# Substitutions in a minibinder against a Pseudomonas thioesterase domain

The target was a thioesterase domain-containing protein from Pseudomonas.

Target sequence: MIANEPTSDSPLLPIPAGFEPLRRPDGQYGFVQHCQGIYLHSERRVVAARVLPVHLNALNIAHGGFLATLADTAFGALLRLAGDFPQAPVTIEMSVDYIHPARPDAWIEAHLEVHKLGRNLCRASLGLMDGTQLIVRAKGTFMANPPSLRDTPRRETCAV

Starting minibinder: MKEFKSEEEFYDFLPKIMILVQSYKVLKERFSPEETKNKLRALARALNISEEDFEDYVDDLMN

Structure prediction before any mutation:
């Protein structure tokens, strides 16, 4: 059972075929996994999310910070695949335009457009889509070839 | 492609690239590409970015 999913016998809205929970290459639980509801379709090269109750703001639409996290995550995962990089590029700058609110339970797909797959820097944009509805337009600059992720001797719940 | 020999080297380098990229975003609105690149080169020298790294990163950034 994925730690962030309910244990109820009644299934929530189905996840489209081919999508699997987005995982770190080292298999560890991190920020993206803690956000819940973020998936990857590796063959289609699409990152997606189900908008869950935990993602909603006081107006009952997806929190702008969650949508920004989804966009940043999609850039990293999809640029890694597009460039065949050993690890996700580091975000240097990213801008996010909020075009339309994302409703509860929406299935939001991130579709990447690469502008430059440089040896050192990548430039890209993407759209977060609910079906044919554009939710977010994002763009950014990312630095390729960061150092390998370093695992800590143990996982701590405290900051430091 | 630049390869970092250590995490410390990467963390020392990353802020320099952040500065270059942020400066580019502002400079490109006010100056020609040639003038922008010249100003970025001066900045890179002040940040102790090698000429080779400057050319590599700025090529990816501007082209």
């Amino acid at each position: 059972m994925i730690a962030n999913e309910p244990t109820s016998d009644s299934p929530l809205l189905p996840i489209p075929a081919g999508f699997e929970p987005l995982r770190r290459p080292d298999g560890q639980y991190g920020f993206v996994q803690h956000c819940q509801g973020i998936y990857l379709h590796s063959e289609r090269r699409v990152v997606a999310a189900r908008v869950l109750p935990v993602h909603l703001n006081a107006l009952n639409i997806a929190h702008g910070g969650f949508l920004a996290t989804l966009a940043d995550t999609a850039f990293g995962a999809l640029l890694r695949l597009a460039g065949d990089f050993p690890q996700a590029p580091v975000t240097i700058e990213m801008s996010v335009d909020y075009i339309h609110p994302a409703r509860p339970d929406a299935w939001i797909e991130a579709h990447l457009e690469v502008h430059k797959l440089g040896r050192n820097l990548c430039r890209a944009s993407l759209g977060l889509m609910d079906g044919t509805q554009l939710i977010v337009r994002a763009k950014g600059t990312f630095m390729a070839n960061p150092p390998s992720l370093r695992d800590t001797p143990r996982r701590e719940t405290c900051a430091v | 492609m630049k390869e970092f020999k250590s995490e410390e080297e990467f963390y020392d380098f990353l802020p320099k690239i952040m500065i270059l990229v942020q400066s580019y975003k502002v400079l490109k609105e006010r100056f020609s590409p040639e003038e922008t690149k010249n100003k970025l080169r001066a900045l890179a020298r002040a940040l102790n970015i090698s000429e080779e790294d400057f050319e590599d990163y700025v090529d990816d950034l501007m082209n």

All structures and effects on binding described here were computed, and none has been tested by experiment.

## 1. K25Y

Binder K25, in helix 1, formed a salt bridge with target E93. With tyrosine in its place, predicted affinity was essentially unchanged, and the starting design remained the parent. Y25 still lay against E93 and hydrogen-bonded to target T141, which may have offset the lost charge pair.

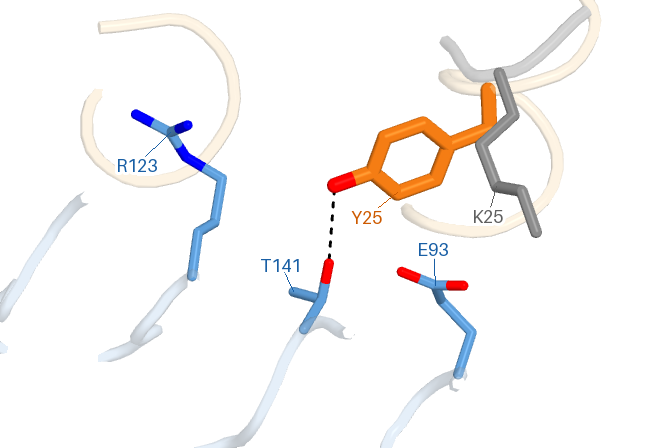
K25Y near target E93, R123 and T141, with the old side chain gray, the new one orange and target residues blue. Throughout, dashed lines are the polar contacts of just the one model drawn; the text follows the consensus of the predictions, so the two can differ.

## 2. M1R

The binder's N-terminal methionine rested against target loop residues R119 and N145. The arginine mutant ranked higher and became the parent. R1 kept those contacts and added hydrogen bonds to N145 and the R119 backbone. A polar side chain probably suited these polar loops better than methionine did.

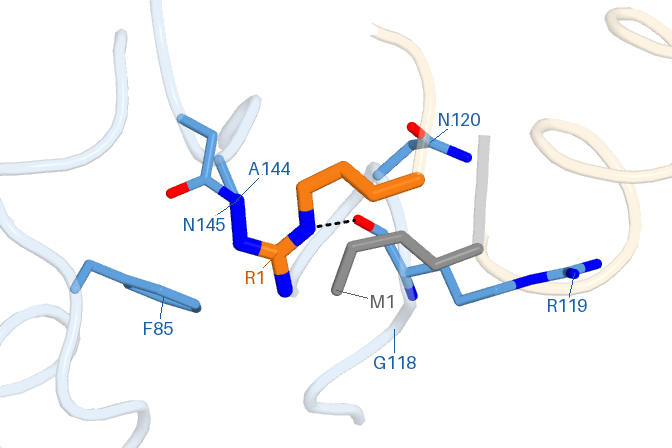
M1R beside target F85, R119, N120 and N145.

## 3. F4Y

Tyrosine replaced F4, a binder loop residue that touched target P147. The calculation disfavored this substitution, and it was dropped. Y4 found no stable partner, while binder R1 lost its packing against target R119 and its hydrogen bond to N145. The added hydroxyl may have unsettled the N-terminal loop in this parent.

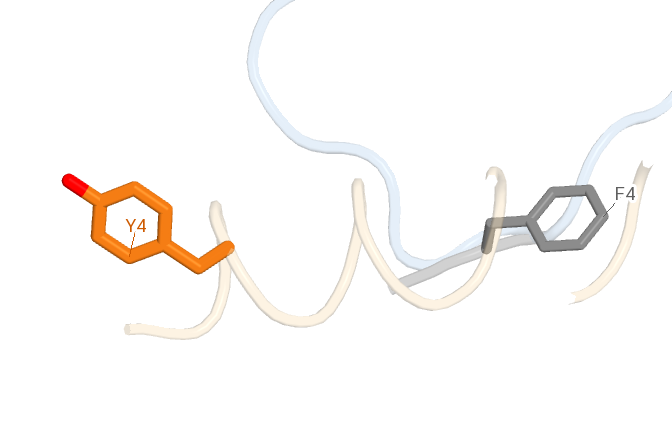
F4Y, with the parent superimposed on the new pose and no target residue near enough to draw.

## 4. R1M and Q22N

R1M removed the arginine that hydrogen-bonded to target R119 and N145, and Q22N shortened a helix 1 residue that grazed target E93. Predicted affinity decreased. M1 made only glancing contact with the target loops, and N22 stayed peripheral. Because R1M reversed an earlier gain, it was the likelier cause, although Q22N was not tested alone.

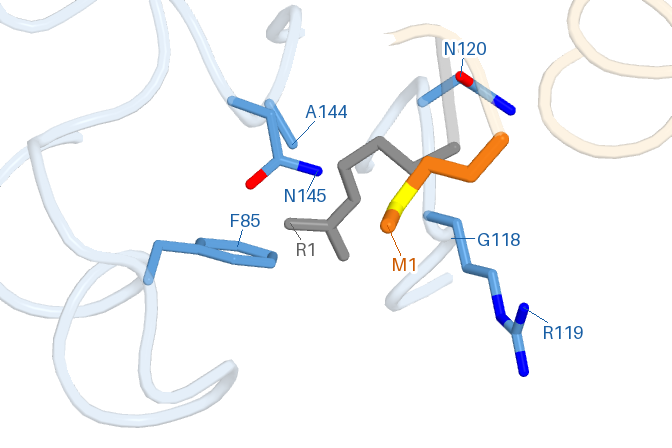
R1M beside target R119, N120 and N145.

## 5. F10Y and I17L

In helix 1, binder F10 nestled among target V90, M143, P146 and P147, while I17 touched M143. The mutant carrying F10Y and I17L ranked lower. L17 additionally reached target I92 and L121, but Y10 lost V90, and binder L14 lost V90 and M143. The hydrophobic surfaces apparently fitted less well, though neither substitution could be singled out.

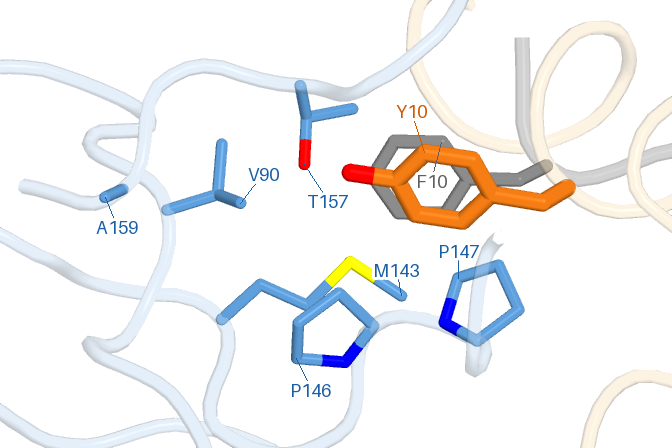
F10Y among target V90, M143, P146 and P147.

## 6. M18Q and L61P

M18Q altered a helix 1 residue lying against target I92, and L61P a helix 3 residue whose backbone hydrogen-bonded to target R123. Together they were predicted to destabilize the complex severely, and the binder could not be placed reliably. Proline may have distorted the helix, or glutamine may have been too polar for I92, but there were no dependable contacts to decide the matter.

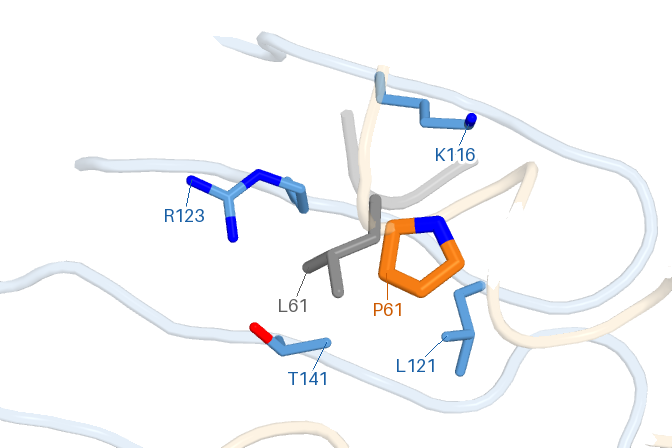
L61P near target K116, L121 and R123.

## 7. E7F and F10I

This mutant combined E7F, at a position that brushed target L149, with F10I, which removed the ring lying against target V90, M143, P146 and P147. It ranked far below the parent and yielded no trustworthy binding geometry. Isoleucine plausibly could not span the same patch, although a contribution from E7F was not excluded.

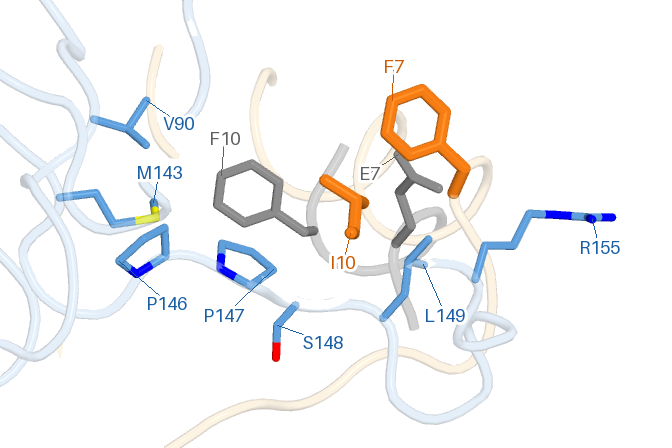
F10I and E7F near target V90, M143, P146, P147 and L149.

## 8. F10G

Glycine removed the entire binder side chain that had bridged target V90, M143, P146 and P147. Predicted affinity fell sharply. G10 scarcely reached P147, and binder L14 lost V90. A new contact between binder Y11 and target L149 evidently did not make up for leaving this nonpolar patch uncovered.

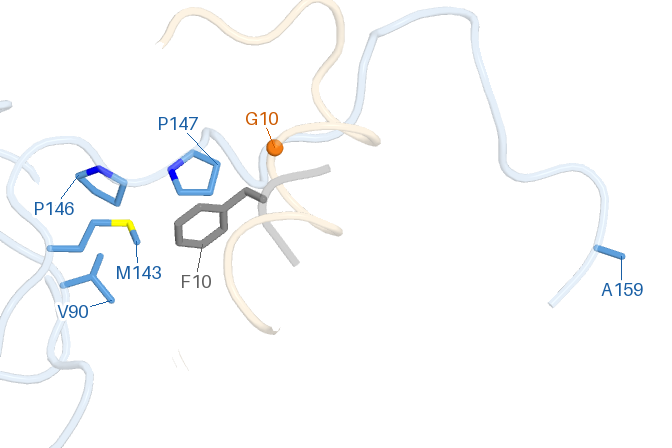
F10G facing target V90, M143, P146 and P147.

## 9. F10V

Valine offered a small, branched hydrophobe in place of the F10 ring on the same target patch. The calculation strongly disfavored it. V10 touched only target P147, and binder I17 lost contact with target M143. Hydrophobicity alone therefore seemed insufficient, with the reach and broad face of phenylalanine also needed.

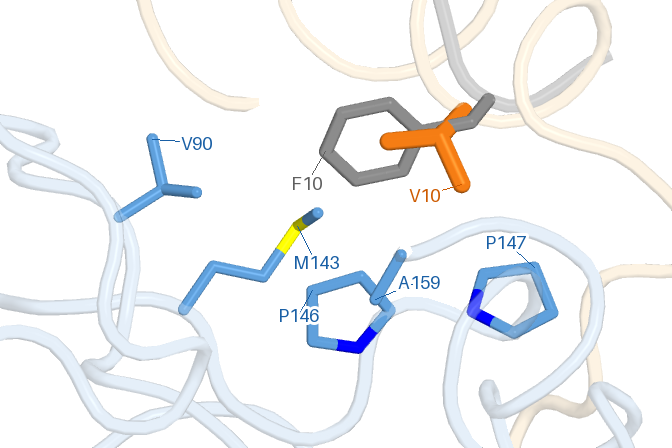
F10V facing target V90, M143, P146 and P147.

## 10. K2E and L61I

Binder K2 and L61 hydrogen-bonded through their backbones to target N120 and R123, respectively. With K2E and L61I, the design ranked lower. The binder shifted: I61 kept the R123 bond and touched target L121, but E2 merely skimmed target S148, and binder R1 lost its hold on target N145. A loosened N-terminus may have outweighed the gains in helix 3, including a salt bridge from D60 to target K116. Either substitution could have been responsible.

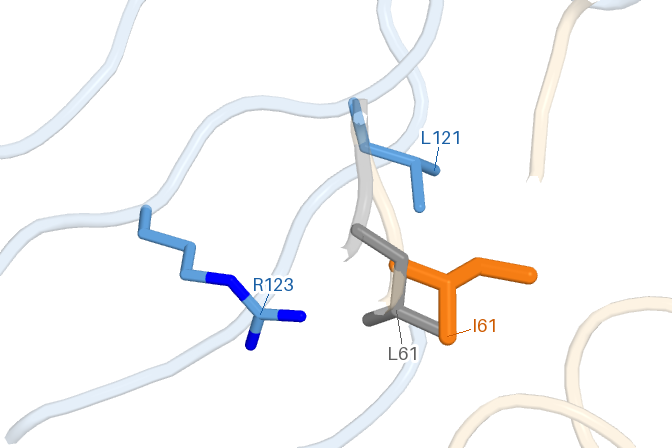
L61I near target L121 and R123, with the parent superimposed on the new pose.

## 11. R1H

Histidine replaced the binder arginine that packed against and hydrogen-bonded to target R119 and N145. The mutant ranked about level with the parent, which was retained. H1 kept only the packing against R119, suggesting that arginine's particular hydrogen bonds were dispensable and that another polar residue could serve.

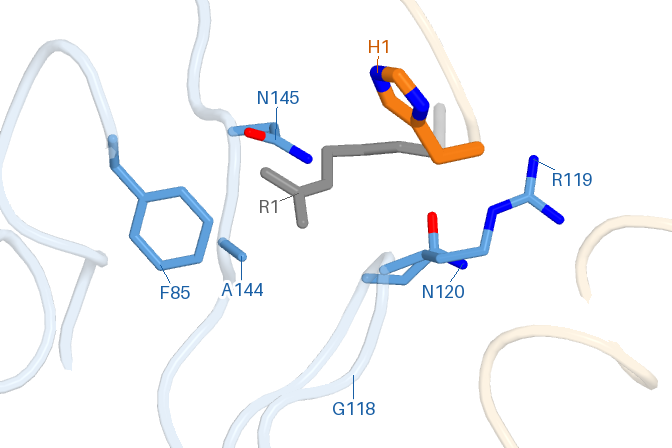
R1H beside target F85, R119 and N145.

## 12. D60L

Binder D60, in helix 3, sat against target G118 and L121 and hydrogen-bonded to the backbone of R119, N120 and L121. Leucine was predicted to destabilize the complex. L60 packed against target K116, L121, C122 and R123 but formed none of those bonds. A carboxylate can accept hydrogen bonds from successive backbone amides in a loop, a role that nonpolar packing probably could not replace.

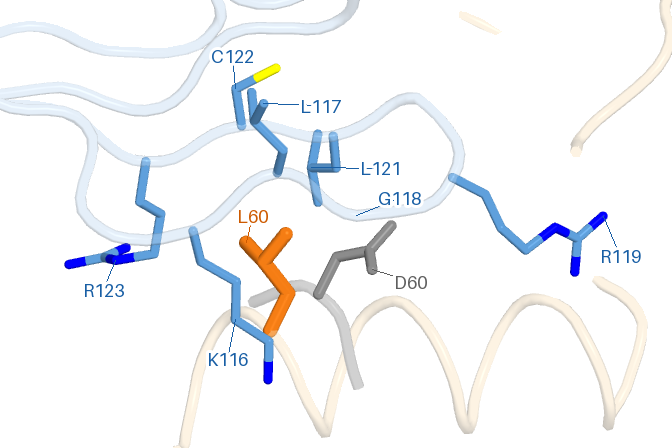
D60L against target K116, G118, R119, L121 and R123.

## 13. F4Y and Y57T

F4Y, at the binder position touching target P147, was paired with Y57T, which removed a helix 3 ring lying across target N120, L121 and M143. Predicted affinity increased, and both substitutions passed into the new parent.

T57 hydrogen-bonded to N120 and stayed against L121, and this time Y4 retained P147. At the N-terminus, binder R1 bonded to the backbone of target G83, and binder K2 paired backbone to backbone with target R119. Since F4Y alone had been disfavored in the same parent, the gain probably depended on Y57T, by itself or together with Y4. A small hydroxyl-bearing residue may have fitted beside the target loop better than a bulky ring.

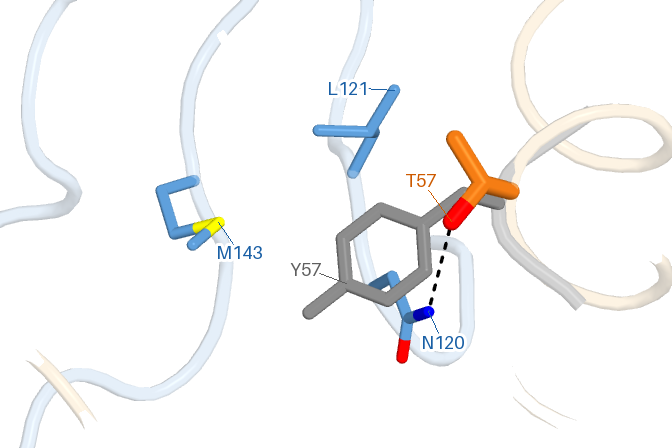
Y57T beside target N120, L121 and M143.

## 14. Q22K and K25R

In helix 1, Q22K changed a residue at the fringe of target I92 and E93, and K25R changed the salt-bridge partner of E93. The calculation was indifferent to the pair, and neither was kept. K22 made no persistent contact, while R25 preserved the salt bridge and hydrogen-bonded to target T141. As with tyrosine, reaching T141 brought no evident net benefit.

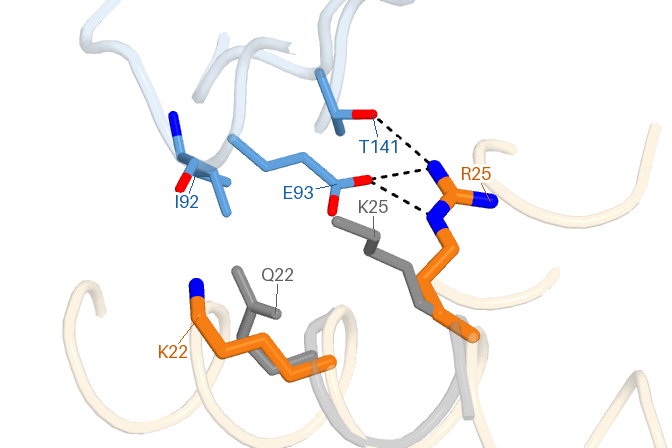
K25R and Q22K near target I92, E93 and T141.

## 15. D60Y

Tyrosine replaced the binder aspartate that engaged the target backbone from R119 to L121. Predicted affinity decreased steeply, and no reliable arrangement of the complex emerged. Like leucine, tyrosine presumably could not reproduce the carboxylate's hydrogen bonds, and its greater bulk may also have crowded the loop.

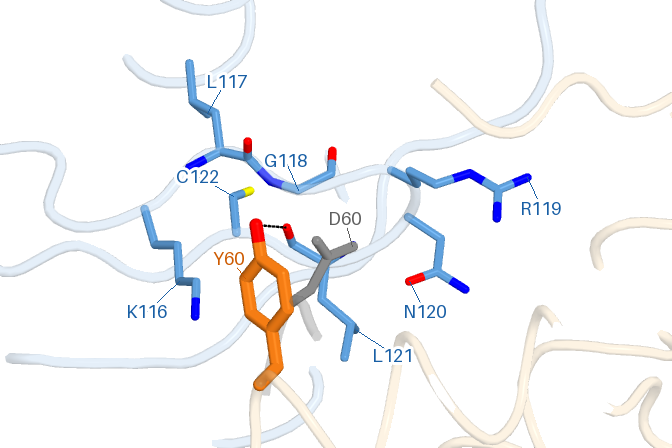
D60Y against target G118, R119, N120 and L121.

## 16. I17W and T57R

Binder I17 touched target M143, and binder T57 engaged target N120 and L121. Enlarging both, through I17W and T57R, was strongly disfavored by the calculation. The binder's placement was too uncertain for contacts to be read. Crowding was a plausible cause, though position 57 had previously accommodated tyrosine and the separate effects were unknown.

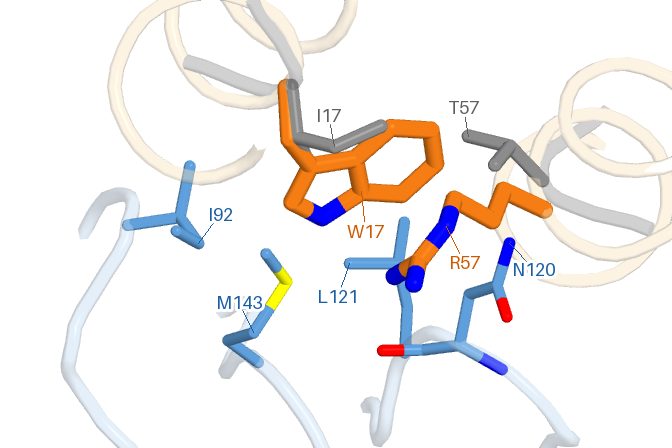
T57R and I17W near target I92, N120, L121 and M143, with the mutant superimposed on the parent's pose.

## 17. K2S and F13P

K2S changed a binder loop residue in contact with target R119, N120 and N145, and F13P a helix 1 residue resting on target M143. The mutant ranked far lower and had no well-defined binding mode. Proline, which lacks a backbone amide hydrogen, may have disrupted the helix carrying most of the hydrophobic contacts, although K2S could also have contributed.

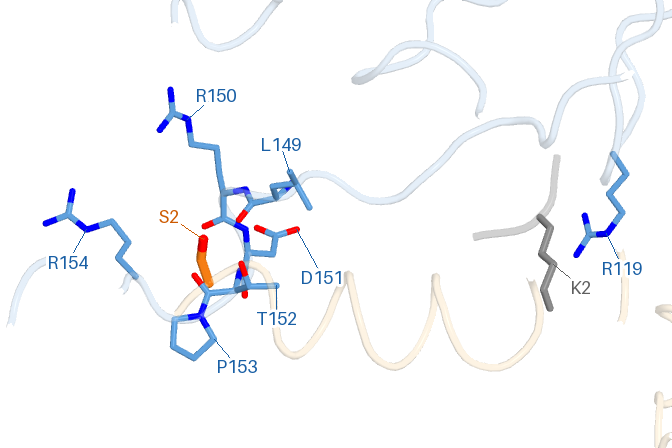
K2S with target R119 and L149 through R154, the mutant superimposed on the parent's pose.

## 18. E7R

This substitution reversed the charge of binder E7, which leaned on target L149. Predicted affinity stayed about the same, and the parent was kept. R7 maintained the L149 contact and hydrogen-bonded to the backbone of target R150, suggesting an edge position tolerant of either charge.

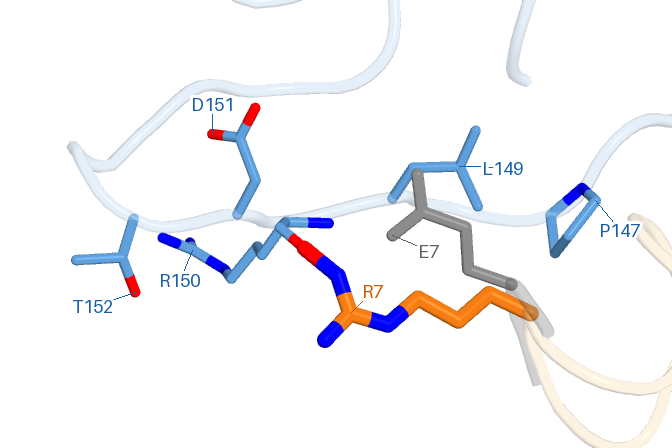
E7R near target P147, L149 and R150.

## The resulting design and what the predictions favor

The best design was mutant 13, which carried M1R, F4Y and Y57T. It ranked far higher than the starting minibinder, and its interface was modeled with confidence.

Final sequence: RKEYKSEEEFYDFLPKIMILVQSYKVLKERFSPEETKNKLRALARALNISEEDFEDTVDDLMN

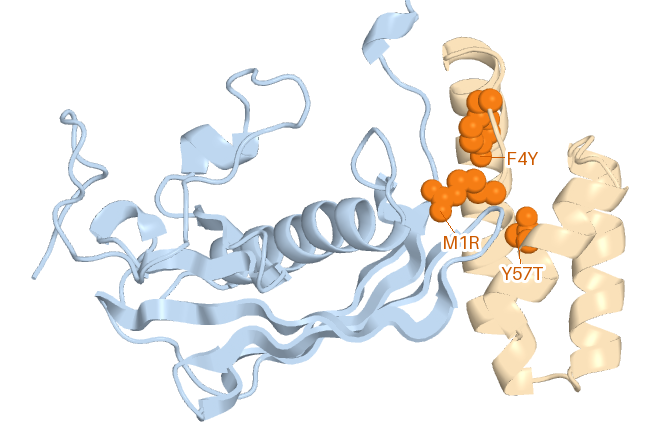
The final complex, with the target pale blue, the binder pale orange and the side chains changed by M1R, F4Y and Y57T as orange spheres.

The predictions favor a binder that covers the target's hydrophobic surface with one helix and grips its G118 to L121 loop with another. In helix 1, position 10 calls for phenylalanine against target V90, M143, P146 and P147, where smaller residues were strongly disfavored. Nonpolar binder residues F13, L14, I17, M18 and V21 extended this cover across target V90, M143 and I92, although none was varied alone.

In helix 3, the calculation favors aspartate at position 60 to accept hydrogen bonds from the loop backbone, and a small polar threonine at 57 beside target N120. In the final model, binder D56 and D59 also formed salt bridges with target R119 and K116, respectively. Position 1 favors a polar residue, arginine or histidine, over methionine, whereas positions 7, 22 and 25 allowed some variation without predicted gain.

The results argue against shrinking binder F10 or replacing D60 with a hydrophobic or aromatic residue. On the less certain evidence of paired substitutions, they also discourage proline in the helices and enlarging positions 17 and 57 together.